Designing a minibinder for a STAS-like domain

The target was a STAS-like domain-containing protein from Desulfovirgula thermocuniculi, and the binder was a helical miniprotein of 63 residues.

Target sequence: MRLFLGRYGPCLAGRALGREVRERIRETLAGSDRVILDFGGVEVASHGFCDEAFGKLAQEMGFSAFKRAVRFSNCSEDVAAVVRYALRERSRAVEGV

Starting binder: MTEREVIRELRRLRRNADPGDTDEVYRVAFRLLRRFRRRNGVGSPRFRRVFRKYERKYREISR

Predicted starting complex, target first:
Amino acid sequence: MRLFLGRYGPCLAGRALGREVRERIRETLAGSDRVILDFGGVEVASHGFCDEAFGKLAQEMGFSAFKRAVRFSNCSEDVAAVVRYALRERSRAVEGV
Amino acid sequence: MTEREVIRELRRLRRNADPGDTDEVYRVAFRLLRRFRRRNGVGSPRFRRVFRKYERKYREISR
Repeated sequence: MRLFLGRYGPCLAGRALGREVRERIRETLAGSDRVILDFGGVEVASHGFCDEAFGKLAQEMGFSAFKRAVRFSNCSEDVAAVVRYALRERSRAVEGV
Repeated sequence: MTEREVIRELRRLRRNADPGDTDEVYRVAFRLLRRFRRRNGVGSPRFRRVFRKYERKYREISR
């Protein structure tokens, strides 16, 4: 199953949008064992968006399960870096809680 | 994206920003502008004014 994130515009920013995307991913995974997140058309993404959409979801699912179920595609280097940072930050937060 | 589309996107970002996300919005807005200029050149006088406005805001939040 493929989710096209460019439908939300070239800039993915804001925690409200991040929560909406998280719910879309969760819905997709309820009916499918994998989701491909297609970043075609996305120029930039904010840390807050990535934390809400991906960081918190990975924390909830478990990072191994998240990595098996969720694939990122068509990410620029900049977008990929922000996504990795958000996931890594949540990984450290789990250790501190 | 055209210059007009970029400027429209910047307005959308500010309009939709949660109060706690203002600095983040300016960071991402300036990143979009830098990417656009890198790909398309210095731009029109209007684009250059917008670029300098966001650059100034970015420097303020980066102090």

The site took in the target's stretch from Y8 to A16, a second stretch from E43 to F49, and the helix residue D78. The binder met it mainly with its first two helices. All structures and binding effects described here were computed, not measured. Each design was made from the template, meaning the best design up to that point, and compared with it.

The first design changed E to F at position 9, L to W at 13, E to T at 24 and R to W at 31. Its predicted strength of binding shrank, and the starting binder remained the template. Binder E9 and L13 had rested against target C11, E24 had hydrogen bonded to target S46 and the G48 backbone, and R31 had only grazed the surface. The variant could not be placed reliably, so the harm could not be traced to any one mutation.

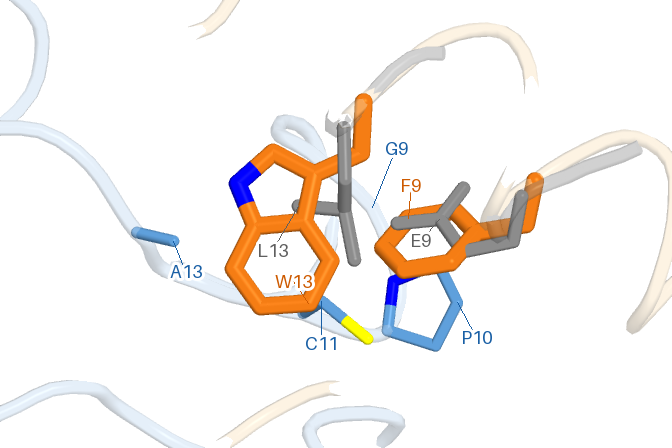
E9F and L13W near target P10, C11 and A13, with the variant laid onto the earlier pose, old side chains in gray, new ones in orange and target residues in blue. Here and below, any dashes link polar atoms that lie close in one sampled model; the text goes by what most predictions agree on, which may be fewer bonds.

R to Q at position 12 was expected to lower affinity for the target, and it was not kept. The arginine in the first helix had hydrogen bonded to the backbone of target C11, whereas glutamine made no lasting contact. Binder E9 also lost its packing on C11. Glutamine can donate hydrogen bonds too, but it was probably too short here.

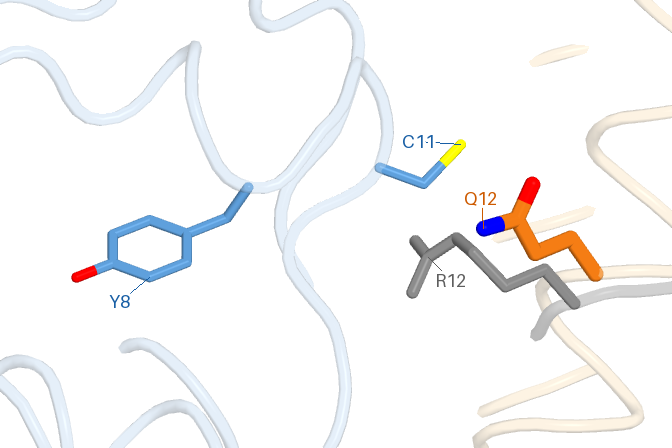
R12Q beside target Y8 and C11.

For Y to I at position 26, the model expected binding to rise, and this became the template. Neither side chain at this spot in the second helix made steady contact with the target. Nearby, however, binder V28 gave up target A45 and packed against C11 and A13. The gain may have been indirect, coming from a change in how the helix sat.

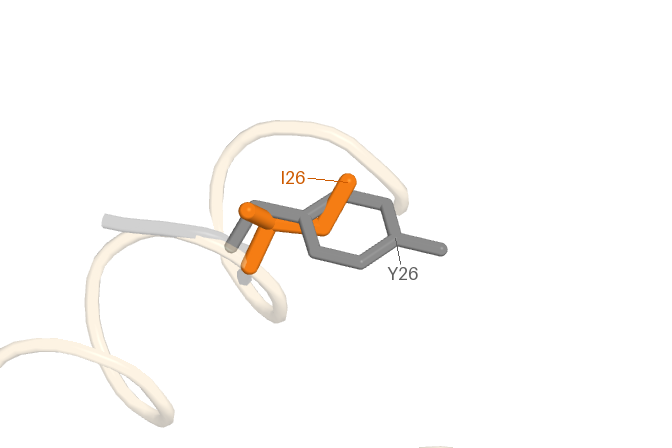
Y26I, with no target residue close enough to be drawn.

With E to Y at position 9, R to I at 12, E to Q at 24 and R to W at 31, binding was predicted to weaken sharply, so the template stood. The binder adopted a different pose. Position 9 left target P10 and C11 for V44, D78 and V82, and position 12 left C11 for V44. Q24 met target H47 and E89 instead of G14, S46 and G48, while W31 lay on Y85. These new contacts apparently did not make up for the old arrangement.

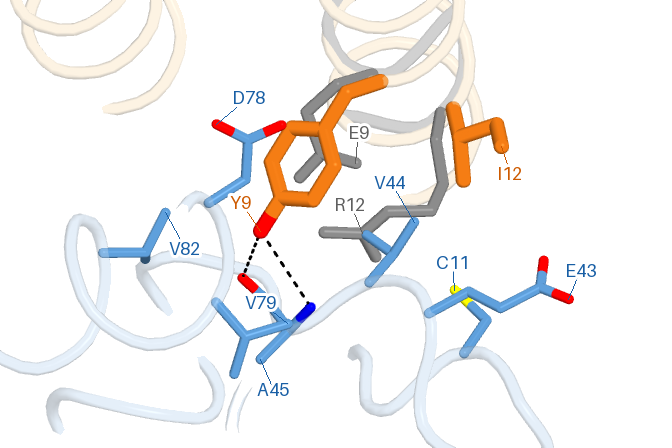
E9Y and R12I with target C11, V44, D78 and V82, the old binder laid onto the new pose.

Another design combined E to T at position 9, D to N at 21, E to D at 24 and L to I at 32. Its computed binding strength shrank greatly, and it was dropped. The original residues had spanned the site, with E9 on target P10 and C11, D21 on G14, E24 bonded to G14 and S46, and L32 on C11 and E43. No dependable pose emerged, leaving the individual effects unresolved.

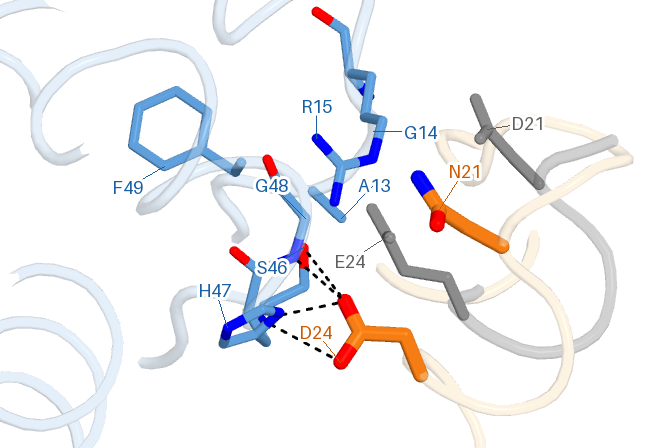
E24D and D21N near target G14, R15, S46 and G48.

L to F at position 32 was expected to raise affinity, and it was carried forward. Leucine had packed against target C11 and E43, and phenylalanine kept those contacts while reaching P10 as well. The broad ring seemed to cover this shallow patch between the two target loops more fully. That apparently outweighed the loss of binder M1's contact with P10 and of E9's hydrogen bond to C11.

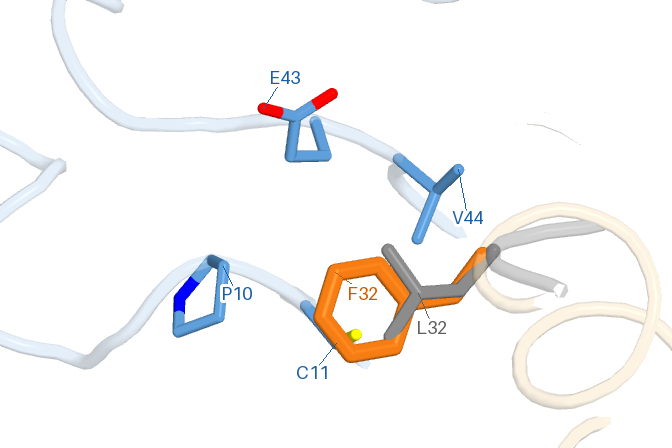
L32F among target P10, C11, E43 and V44.

For F to Y at position 32 together with R to Y at 35, the model expected binding to fall steeply, and neither was adopted. F32 had covered target P10, C11 and E43, and R35 had formed salt bridges with E43 and D78. The variant had no trustworthy pose. Tyrosine added a polar hydroxyl at 32 and removed the positive charge at 35, and either could have been costly.

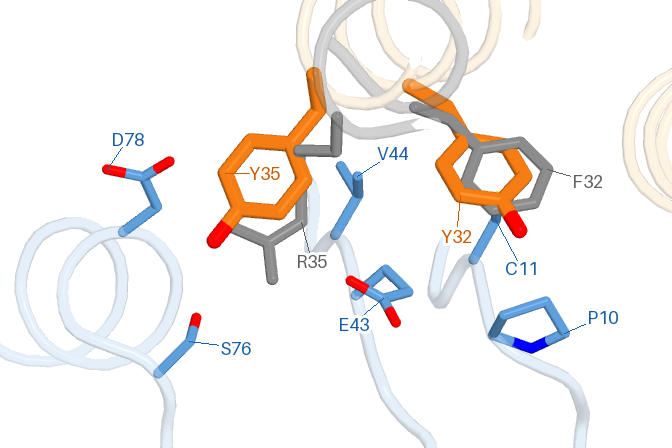
F32Y and R35Y near target P10, C11, E43 and D78.

When R to E at position 35 was introduced alone, predicted binding became much weaker, and the template kept its arginine. The salt bridges to target E43 and D78 disappeared, with glutamate only brushing E43. Binder R31 also lost its hydrogen bond to the target A45 backbone. The likely reason was that a negative charge now faced an acidic patch where a positive one had been paired.

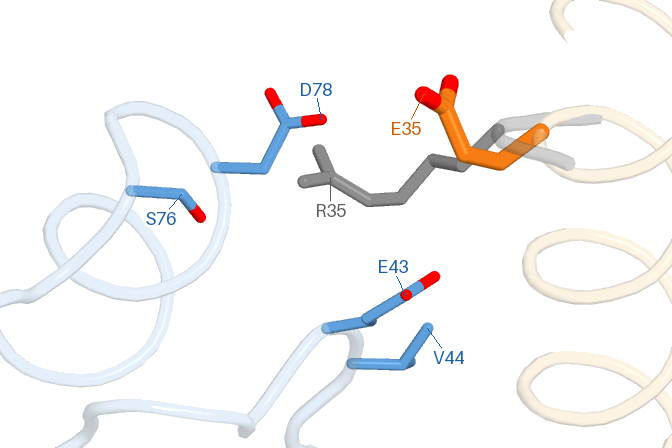
R35E facing target E43 and D78.

The next design carried E to D at position 24, V to A at 28, R to A at 39 and E to A at 60. Its modelled strength of binding grew, and all four mutations entered the template. D24 preserved the hydrogen bonds to target S46 and the backbones of G14 and G48. A28 only skimmed the surface that valine had packed against, A39 gave up a salt bridge to target E43, and position 60 stayed out of contact.

Elsewhere, binder M1 regained target P10, R12 bonded to the Y8 backbone, and D18 formed a salt bridge with R19. Shorter side chains may have let the binder settle closer, though no single mutation could be credited.

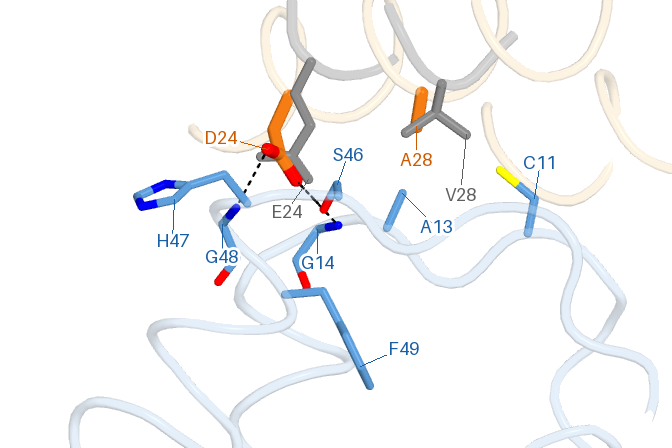
E24D and V28A near target C11, A13, G14, S46 and G48.

D to P at position 23 was expected to lower affinity substantially, and it was discarded. Neither residue held a contact with the target, yet the pose shifted. Binder L13 and N16 found new packing, while R12 lost target Y8, D18 lost R19 and D21 lost G14. Proline restricts the backbone and has no amide hydrogen, so it may have distorted the start of the second helix, between D21 and D24.

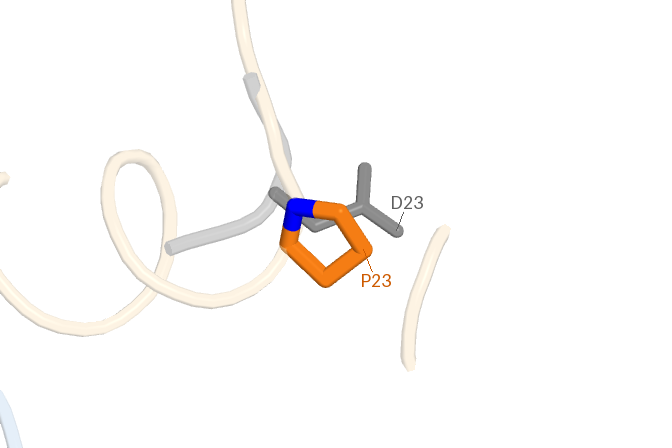
D23P with the old binder laid onto the new pose and no target residue close enough to be drawn.

For D to N at position 21, the model expected binding to fall, so aspartate stayed. D21 had packed against target G14 and R15 and hydrogen bonded to the backbones of R15 and A16. Asparagine retained only the packing on R15, and binder D24 lost its bond to G14, although R12 gained one to C11. Since the two side chains are nearly the same size, the carboxylate probably mattered, as it suits the backbone NH groups exposed at the start of a helix.

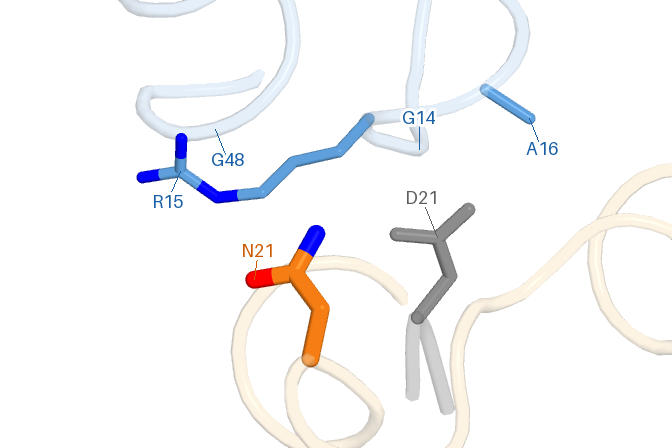
D21N beside target G14, R15 and A16.

With D to T at position 24, binding was predicted to weaken severely, and the template was unchanged. Aspartate had hydrogen bonded to target G14, S46 and G48, whereas the threonine variant gave no convincing pose. Both glutamate and aspartate had made these bonds, suggesting that a short, branched, neutral side chain could not replace a carboxylate here.

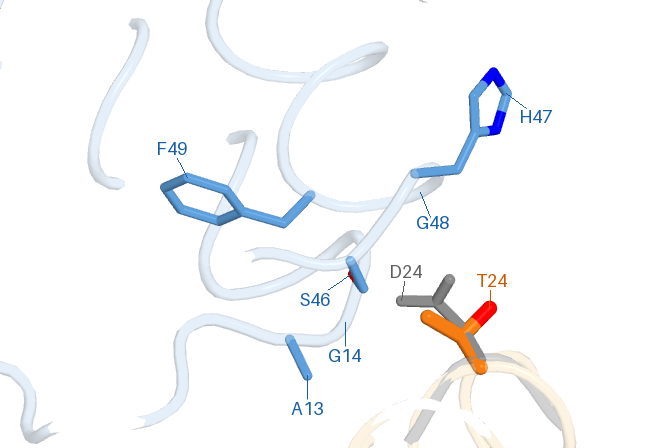
D24T near target G14, S46 and G48, with the variant laid onto the earlier pose.

For L to I at position 10 plus D to P at 18, the computed strength of binding grew, and this became the template. Position 10 had no steady target contact either way. In the loop between the first two helices, position 18 traded a salt bridge with target R19 for packing against A16. Proline may also have stiffened that loop, but the two mutations were not tested separately.

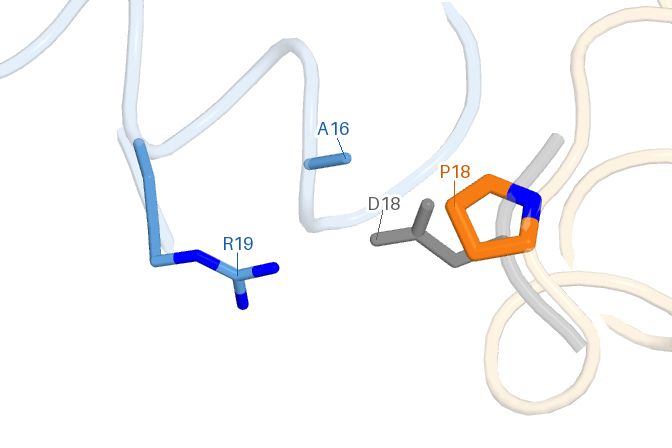
D18P beside target A16 and R19.

F to Y at position 30 with V to P at 42 was expected to leave affinity about the same, and the template was retained. Position 30 lay in the second helix and 42 in the loop after it. Neither engaged the target before or after, which fitted the neutral result.

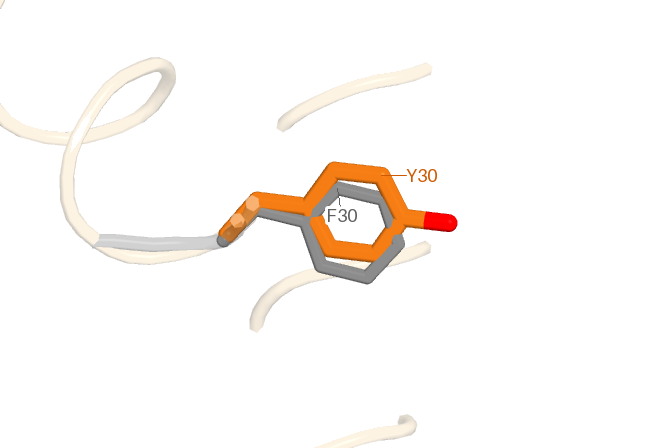
F30Y, with no target residue close enough to be drawn.

For V to R at position 25, the model expected binding to fall a long way, and valine was kept. Both side chains packed against target A13, so the contacts alone did not explain the drop. A long, charged residue may have been hard to accommodate against such a small nonpolar spot.

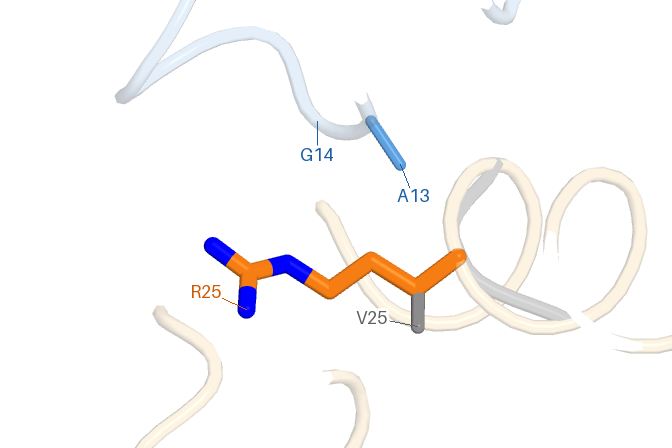
V25R next to target A13 and G14.

With D to W at position 21 and F to R at 32, predicted binding weakened drastically, and the design was set aside. D21 had bonded to the backbones of target R15 and A16, and F32 had covered P10, C11, E43 and V44. No reliable pose was found. Tryptophan could not accept those hydrogen bonds and arginine put charge on a largely nonpolar patch, so either might have been responsible.

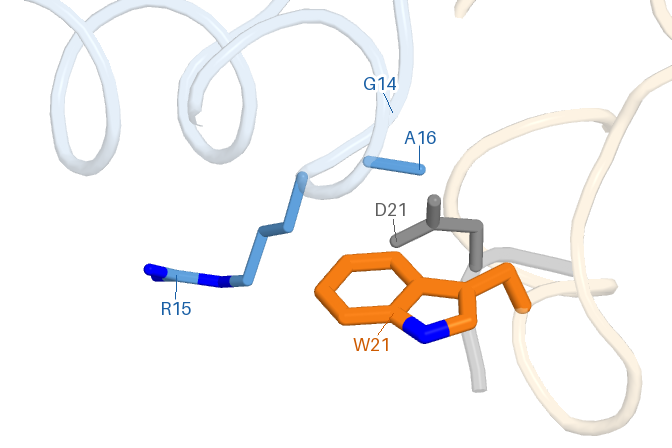
D21W near target G14, R15 and A16, with the variant laid onto the earlier pose.

For P to D at position 18 and F to L at 32, both returns to starting residues, the modelled strength of binding shrank, and the template stood. D18 only grazed target A16 and R19, without restoring its salt bridge. L32 held target E43 and V44 but lost P10 and C11. Binder E9 picked up C11, while V25 lost A13. This agreed with the earlier preference for phenylalanine, although position 18 may have contributed.

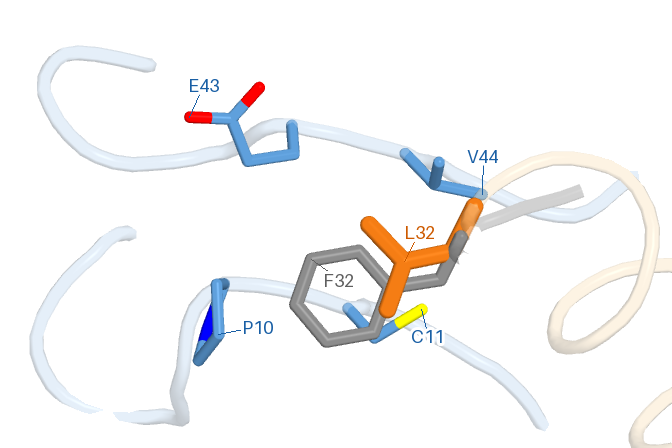
F32L among target P10, C11, E43 and V44.

The best design overall was the one that introduced L10I and D18P, on top of Y26I, L32F, E24D, V28A, R39A and E60A. It had a confidently modelled interface and was predicted to bind far better than the starting binder.

Final binder: MTEREVIREIRRLRRNAPPGDTDDVIRAAFRFLRRFRRANGVGSPRFRRVFRKYERKYRAISR

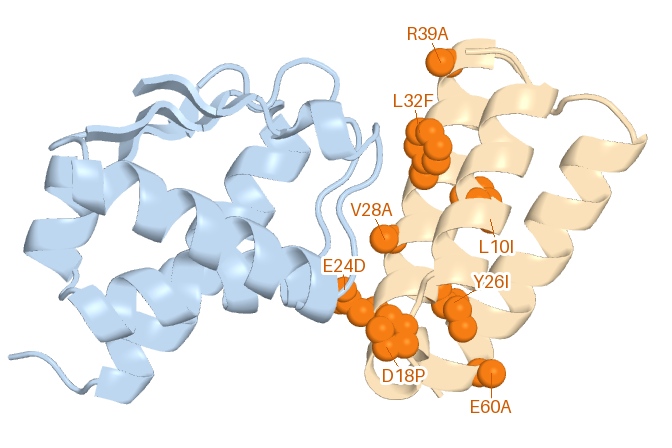
The whole final complex, with the target in pale blue, the binder in pale orange and side chains that differ from the start as orange spheres.

The predictions favored a binder whose second helix carried most of the interface. They called for aspartate at 21 to meet the backbone of target R15 and A16, and a carboxylate at 24 for G14, S46 and G48. They preferred valine to arginine at 25 against A13, phenylalanine at 32 across P10, C11, E43 and V44, and arginine at 35 for E43 and D78. Arginine at 12 added a hold on the backbone of the target's Y8 to C11 stretch. Isoleucine at 26 helped without touching the target, while proline at 18 and alanine at 28 were supported only in combination with other mutations.

The changes to avoid, by these predictions, were neutral replacements for the acids at 21 and 24, a negative charge at 35, a shorter glutamine at 12 and proline at 23. Designs that put several bulky hydrophobic residues in place of existing interface side chains also fared poorly.